# Designing a nanobody against a PqqD family protein

Target, a PqqD family protein: MVMSTLVFPTRTNVRWDKNENGLITIFQEKKLGSFEKRISKIFGAPTEVKRPLDEMNSALWLLMDGTNNLSQIIAILDDLFAEKIAPAPERISKSIAEFRNLGLVDLVKHP

Starting nanobody, numbered sequentially along the chain: DVQLVESGGGLVQPGGSLRLSCAASESIFRTDTLAWYRQGPGEQRELVAVIFVDDNTLYADSVKGRFTISRDNAKNMVYLLMSNLRPEDTAVYYCNRLLSGPWGQGTQVTVSS

Predicted structure:
């Protein structure tokens, strides 16, 4: 993961909710083949994965709206959470990498 | 240059409430994430609250549960409702785009008995 003023971590078009405490839950569709989809429908098994986020990752999620570069996101979260997320660059970069690995976030580059 | 004009500061007692206002141009208001910052005596300016274009909000831990950021799109106004004020909330409060300058004059909030 590379910090850059030209890289804009941007959440994808997945469904998510924010609760009364400001915490985000992401709902991601399972990648099922046509056979597994038919079996899930027949037995009523859930086709979504729920991903509740903690306080820092909820704030991170909101900031990844396509308007903030990686350096800006780190600075804002460091300001908001201070010692709770130290060392901030490493924790935030790890979270973004995890979101990207799950297909929830894209790293958009601006020329 | 577009100016952001803060108002509504004053002297309040501990435990009191105060509502700050910020007037912004329509173009900034509609397209930008807006925020309140504050700077206490001898301190660095710190982020207090954020409001996104979609009305989602974020707060610094020091004000969470006591302060509420909101906006009125018809009036191009951003508000900061401050409740249960403490002496450590004493500061000049600034409204601005998130991570952007230039800064206005701010509005002084003083919490003292």
């Amino acid at each position: 993961m590379v910090m850059s003023t030209l890289v804009f971590p941007t959440r994808t078009n997945v469904r998510w909710d924010k609760n009364e405490n400001g915490l985000i839950t992401i709902f991601q569709e399972k990648k099922l083949g046509s056979f597994e989809k038919r079996i899930s429908k027949i037995f009523g098994a859930p086709t979504e994965v729920k991903r509740p986020l903690d306080e820092m990752n909820s704030a991170l999620w909101l900031l990844m709206d396509g308007t903030n570069n990686l350096s800006q996101i780190i600075a804002i979260l460091d300001d908001l959470f201070a010692e709770k997320i130290a060392p901030a660059p490493e924790r935030i970069s790890k979270s973004i990498a995890e979101f990207r690995n799950l297909g929830l976030v894209d790293l958009v580059k601006h020329p | 240059d577009v100016q952001l004009v803060e108002s509504g500061g004053g002297l309040v007692q501990p435990g009191g409430s105060l509502r700050l206002s910020c007037a912004a141009s329509e173009s900034i208001f509609r397209t930008d994430t807006l925020a309140w910052y504050r700077q206490g005596p001898g301190e660095q300016r710190e982020l207090v609250a954020v409001i996104f274009v979609d009305d989602n909000t974020l707060y610094a831990d020091s004000v969470k549960g006591r302060f509420t950021i909101s906006r009125d799109n018809a009036k191009n106004m951003v508000y900061l409702l401050m409740s249960n004020l403490r002496p450590e909330d004493t500061a000049v409060y600034y409204c601005n785009r998130l991570l952007s300058g230039p800064w206005g004059q701010g509005t002084q909030v003083t919490v003292s008995s």

All structures and outcomes here are computational predictions, and real binding could differ.

## The edges of the interface in CDR1 and CDR3

The first variant, Thr33Ser/Gly101Glu, ranked higher than the starting nanobody and became the baseline. Residue 33 in CDR1 only grazed target Asp65 before and after, and residue 101 in CDR3 made no stable contact in either form. Binder Leu58 also lost its packing against target Leu80, so the contacts did not explain the gain.

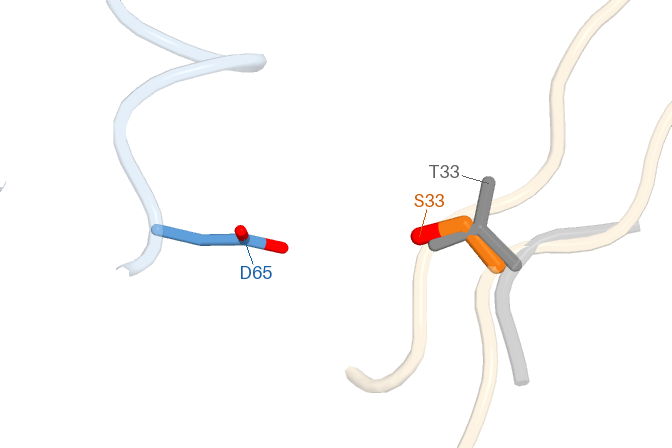
Thr33Ser beside target Asp65, with the old side chain gray, the new one orange and target residues blue. Throughout, dashed lines are the polar contacts of just the one model drawn; some don't hold up in repeat predictions, and the text doesn't count them.

Ser33Thr/Asn56Ser was computed to be unfavorable, and the baseline stood. In CDR2, Asn56 had rested on target Leu62, and the shorter serine touched both Leu62 and Lys18. The binder gained packing on target Ile76 and Leu80, but lost the backbone hydrogen bonds from its Leu47 to target Asp79 and its Thr57 to target Lys18. Those bonds may have mattered more than the added packing.

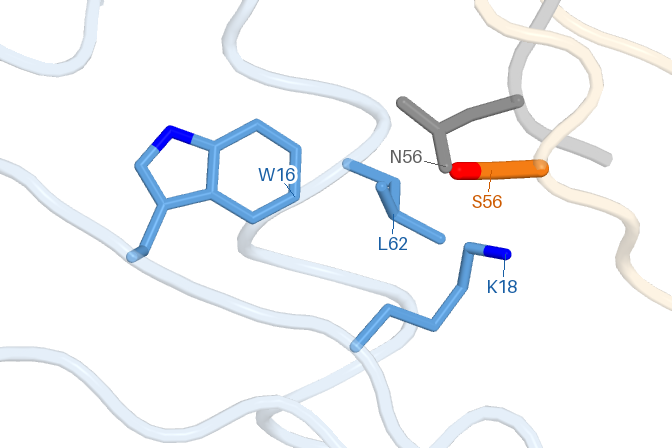
Asn56Ser with target Trp16, Lys18 and Leu62.

## CDR2 and the hydrophobic patch

For Asn56Asp/Leu99Phe, the predicted effect was strongly negative. The mutations put a charge where Asn56 had met target Leu62, and a bulky ring where Leu99 of CDR3 had met target Gln72 and Ile76. No reliable complex emerged, leaving the cause open.

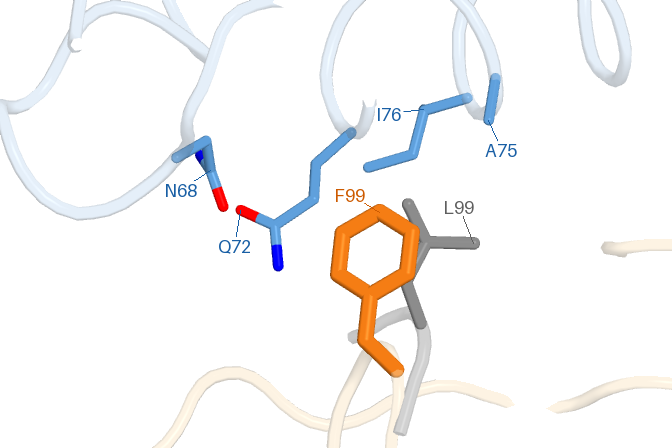
Leu99Phe with target Asn68, Gln72, Ala75 and Ile76.

Phe52Trp/Tyr59Pro ranked far below the baseline, with no dependable binding mode. Phe52 of CDR2 had lain against target Leu62 and Leu63, while Tyr59 only brushed target Leu80. Tryptophan may have been too large, or proline may have distorted the CDR2 backbone.

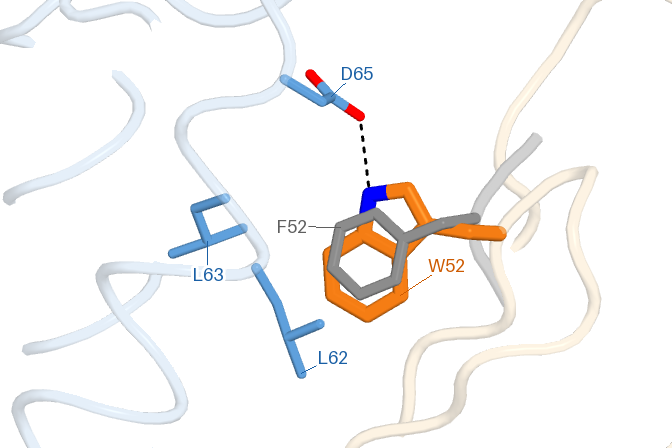
Phe52Trp with target Leu62, Leu63 and Asp65.

Asp55Gly/Leu58Ile was computed to be favorable and was carried forward. Binder residue 55 made no lasting contact either way. Ile58 kept leucine's packing on target Ala59, Leu62 and Leu63 and also reached Leu80, while binder Thr57 added a hydrogen bond to target Lys18. The β-branched side chain plausibly fitted this helical, nonpolar surface better, although glycine's flexibility could also have helped.

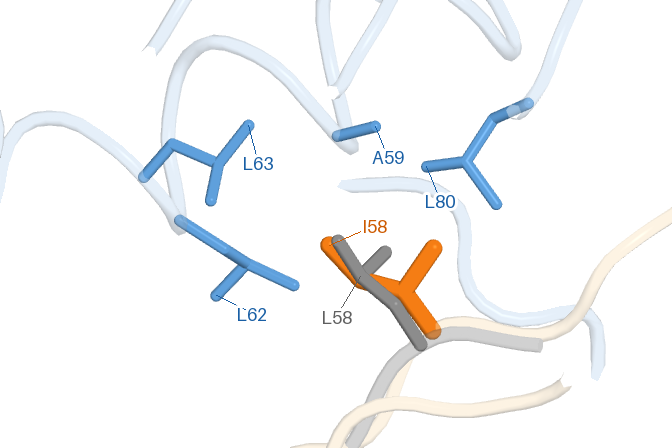
Leu58Ile with target Ala59, Leu62, Leu63 and Leu80.

The predicted effect of Phe52Ile/Asn56Asp was large and negative. Asp56 formed a salt bridge with target Lys18, but Ile52 reached only target Leu62, giving up Leu63, and binder Ile58 lost target Leu80. The new charge pair apparently could not make up for the reduced hydrophobic coverage.

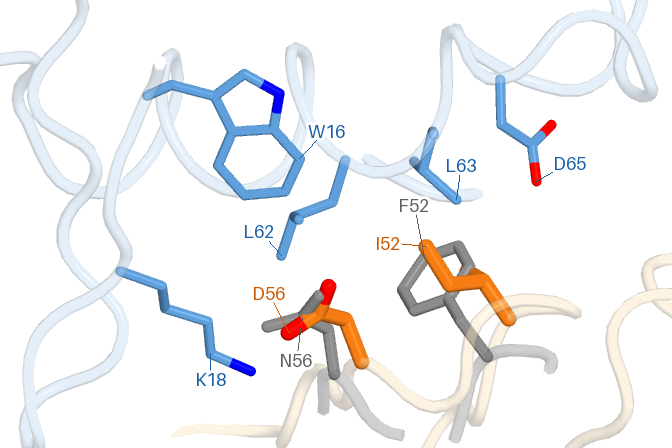
Phe52Ile/Asn56Asp with target Trp16, Lys18, Leu62, Leu63 and Asp65.

Thr57Ser/Ile58Met ranked lower, so the baseline was retained. Ser57 kept the backbone hydrogen bond to target Lys18 but not threonine's additional one. Met58 still covered target Ala59, Leu63 and Leu80, yet missed Leu62. Both mutations removed a β-branch, which may have loosened this stretch of CDR2.

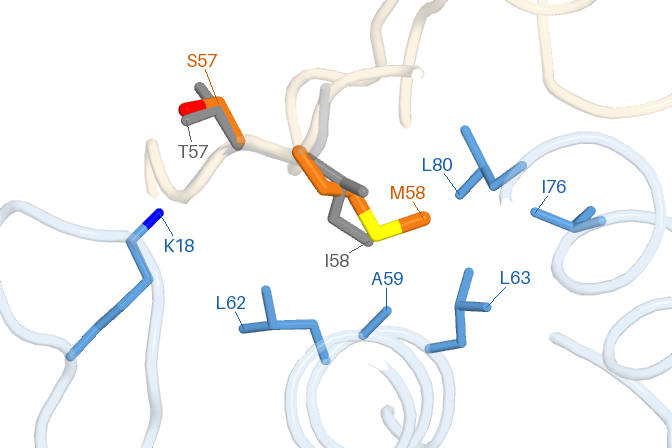
Thr57Ser/Ile58Met with target Lys18, Ala59, Leu62, Leu63, Ile76 and Leu80.

## CDR3 and the target loop around Asn68

With Asp32Asn/Ser100Arg, the predicted effect was positive, and this variant became the baseline. Residue 32 in CDR1 formed no persistent contact before or after. Ser100 had also been unengaged, but the long arginine hydrogen-bonded to target Asn68 and the backbone of target Thr67. These bonds probably outweighed the loss of binder Leu99's packing on target Gln72 and Ala75, and of binder Thr57's additional bond to target Lys18.

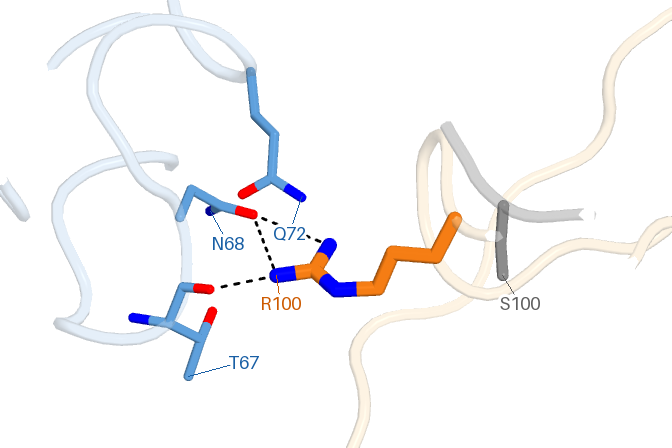
Ser100Arg with target Thr67, Asn68 and Gln72.

## The surface around target Leu62 and Leu63

Phe52Ala/Asn56Val was computed to be highly unfavorable and could not be placed confidently on the target. Alanine removed the ring that had covered target Leu62 and Leu63. Valine's side chain could not supply the hydrogen bond that Asn56 made to target Lys18 in this baseline.

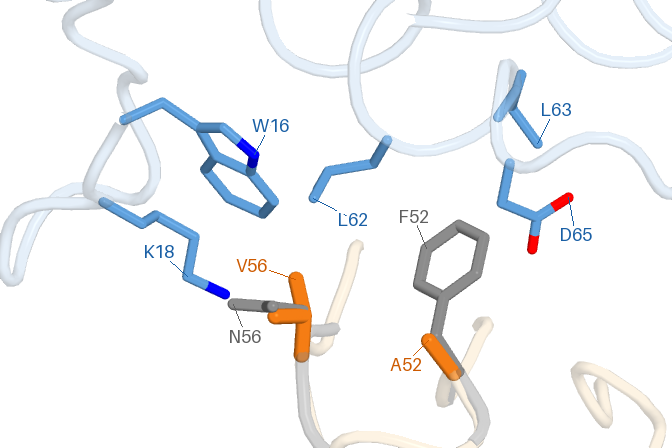
Phe52Ala/Asn56Val overlaid on the earlier design's pose, with target Trp16, Lys18, Leu62, Leu63 and Asp65.

Phe52Tyr/Tyr59Phe also ranked much lower, and its placement was uncertain. The pair merely added a hydroxyl at binder position 52 and removed one at 59, on the fringe of target Leu80. A polar group may have been poorly tolerated near target Leu62 and Leu63, but Tyr59's hydroxyl could instead have supported the nanobody's own structure.

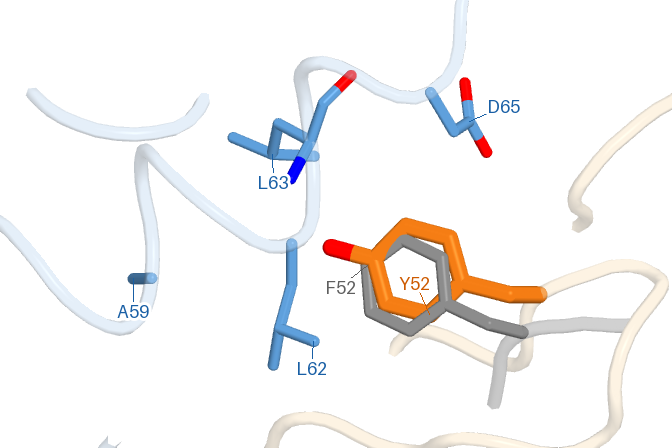
Phe52Tyr with target Ala59, Leu62, Leu63 and Asp65.

## CDR3 along the Ile76 helix

Leu99Phe/Arg100Tyr had a strongly negative predicted effect. Phe99 extended leucine's contact with target Ile76 to Gln72 and Ala75, and binder Ile58 and Asp61 gained packing on target Leu63 and Lys84, respectively. Tyr100, however, made no stable contact, forfeiting arginine's bonds to target Thr67 and Asn68. Extra packing seemed a poor substitute for that polar anchor.

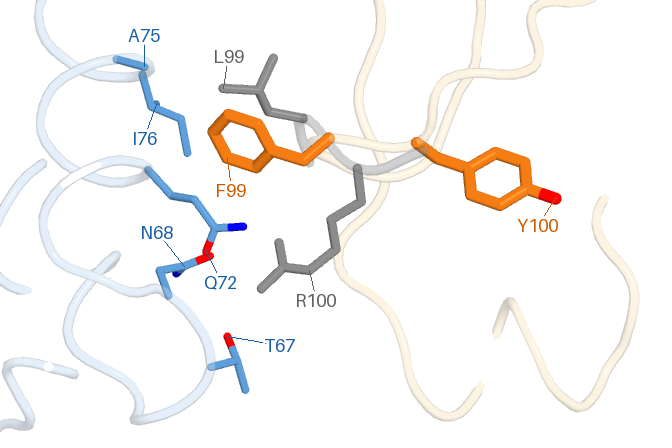
Leu99Phe/Arg100Tyr with target Thr67, Asn68, Gln72, Ala75 and Ile76.

## The rim and center of the CDR2 contact

Asp54Tyr/Tyr59Phe ranked far lower and gave no trustworthy complex. Both binder positions had been peripheral, with Asp54 skimming target Arg11 and Trp16, and Tyr59 skimming target Leu80. Such light contacts did not account for so large a drop, though Asp54's charge may have suited the nearby arginine.

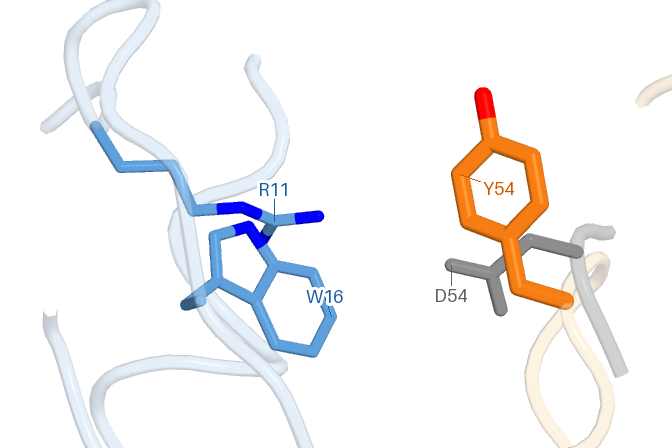
Asp54Tyr with target Arg11 and Trp16.

Phe52Ser/Thr57Asn was computed to be very unfavorable, with no well-defined binding mode. A small, polar serine was unlikely to shield target Leu62 and Leu63 as phenylalanine had. Thr57 had bonded to target Lys18 through the backbone, which asparagine could in principle also do.

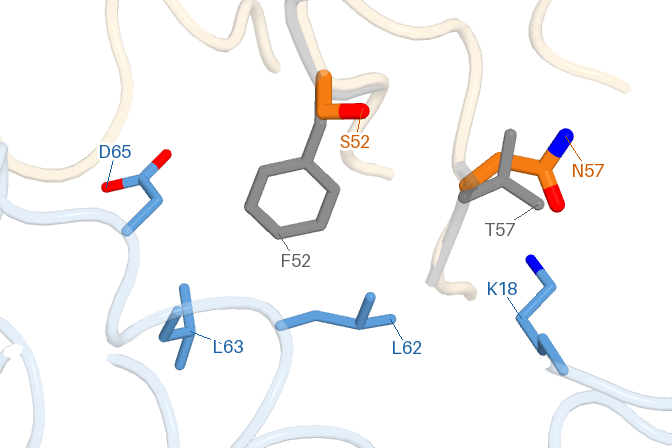
Phe52Ser/Thr57Asn overlaid on the earlier design's pose, with target Lys18, Leu62, Leu63 and Asp65.

The ranking was again much lower for Phe52Gly/Asn56Met, whose position on the target remained unresolved. Glycine offered no side chain to target Leu62 and Leu63, and methionine lacked the amide suited to target Lys18. Added hydrophobic bulk at 56 evidently did not rescue the design.

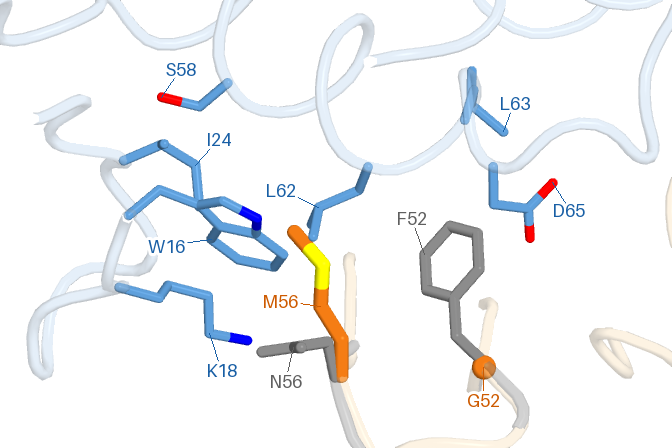
Phe52Gly/Asn56Met overlaid on the earlier design's pose, with target Trp16, Lys18, Ile24, Ser58, Leu62, Leu63 and Asp65.

For Asp54Asn/Ile58Glu, the predicted effect was sharply negative, and no convincing complex formed. Asn54 removed a charge near target Arg11, while Glu58 introduced one where isoleucine had rested on target Ala59, Leu62 and Leu80. The cost of burying a carboxylate on that nonpolar surface was the likelier cause.

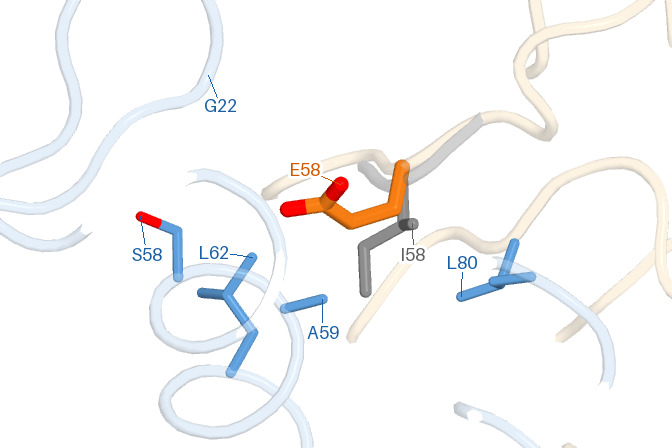
Ile58Glu overlaid on the earlier design's pose, with target Gly22, Ser58, Ala59, Leu62 and Leu80.

## Binder Leu98 and its partners

Leu98Val/Arg100Asp ranked well below the baseline. Val98 kept leucine's contact with target Ile76 and added Gln72, but the short, acidic Asp100 lost the bonds to target Thr67 and Asn68. The interface rearranged: binder Ser33 bonded to target Asn68, binder Leu99 moved from target Ile76 to Ser71, and the backbone bonds to target Asp79 and Lys18 disappeared. This suggested that Arg100 had helped hold the nanobody in register.

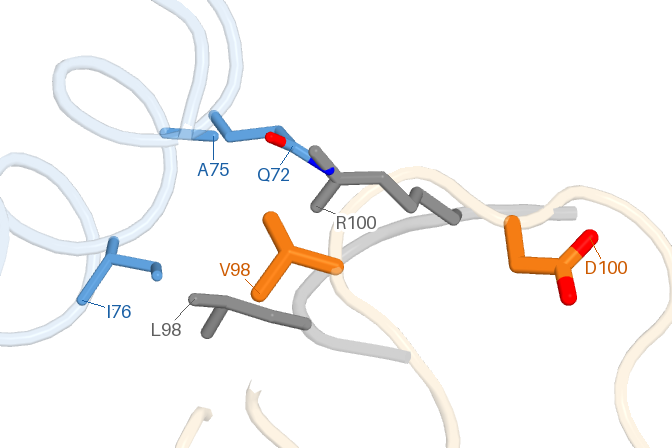
Leu98Val/Arg100Asp, with the old binder overlaid on the new pose, and target Gln72, Ala75 and Ile76.

Phe52Gln/Leu98Phe was computed to be strongly unfavorable and lacked a reliable placement. Glutamine brought a polar amide to target Leu62 and Leu63, while Phe98 may have crowded target Ile76, where leucine had fitted.

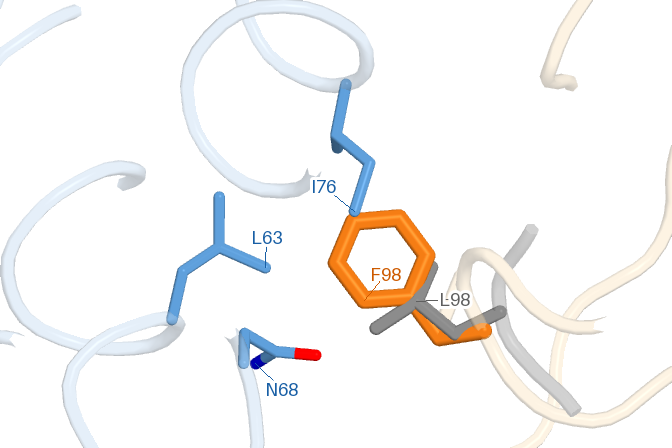
Leu98Phe overlaid on the earlier design's pose, with target Leu63, Asn68 and Ile76.

## The whole interface

The best design carried Asp32Asn/Thr33Ser/Asp55Gly/Leu58Ile/Ser100Arg/Gly101Glu. It ranked far higher than the start, and its interface was predicted with confidence.

Final sequence: DVQLVESGGGLVQPGGSLRLSCAASESIFRTNSLAWYRQGPGEQRELVAVIFVDGNTIYADSVKGRFTISRDNAKNMVYLLMSNLRPEDTAVYYCNRLLREPWGQGTQVTVSS

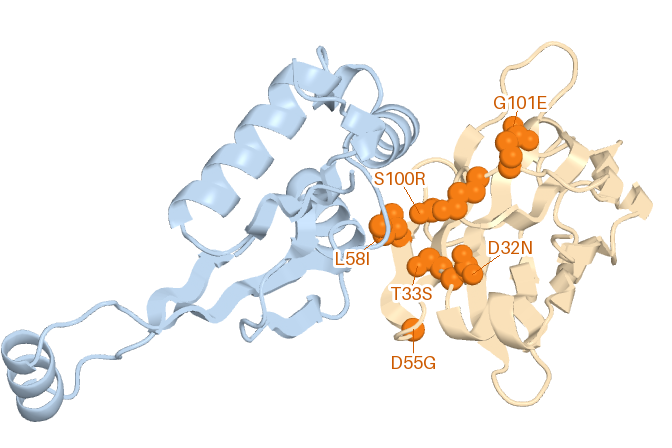
The final complex, with the target pale blue, the binder pale orange and side chains that differ from the start as orange spheres.

The predictions favored nonpolar side chains over the target's helices: binder Phe52 on Leu62 and Leu63, binder Ile58 on Ala59, Leu62 and Leu80, and binder Leu98 and Leu99 on Ile76. Every variant that replaced Phe52 ranked far lower, although each carried a second mutation.

Around this core, they favored hydrogen bonds, with binder Asn56 and the Thr57 backbone engaging target Lys18, and a long donor, Arg100, reaching target Thr67 and Asn68. The framework contributed too. Binder Leu47 packed on target Leu80 and made a backbone bond to Asp79, while binder Asp61 and Lys64 formed salt bridges with target Lys84 and Glu55, respectively. These framework positions were never varied, so the cost of binder Asp61 lying near the like-charged target Glu55 remained untested.

Because mutations always came in pairs, these preferences were inferences. The predictions argued against resizing or adding polarity to the side chain at 52, placing a charge at 58, and gaining packing at the expense of the backbone hydrogen bonds or the Arg100 anchor.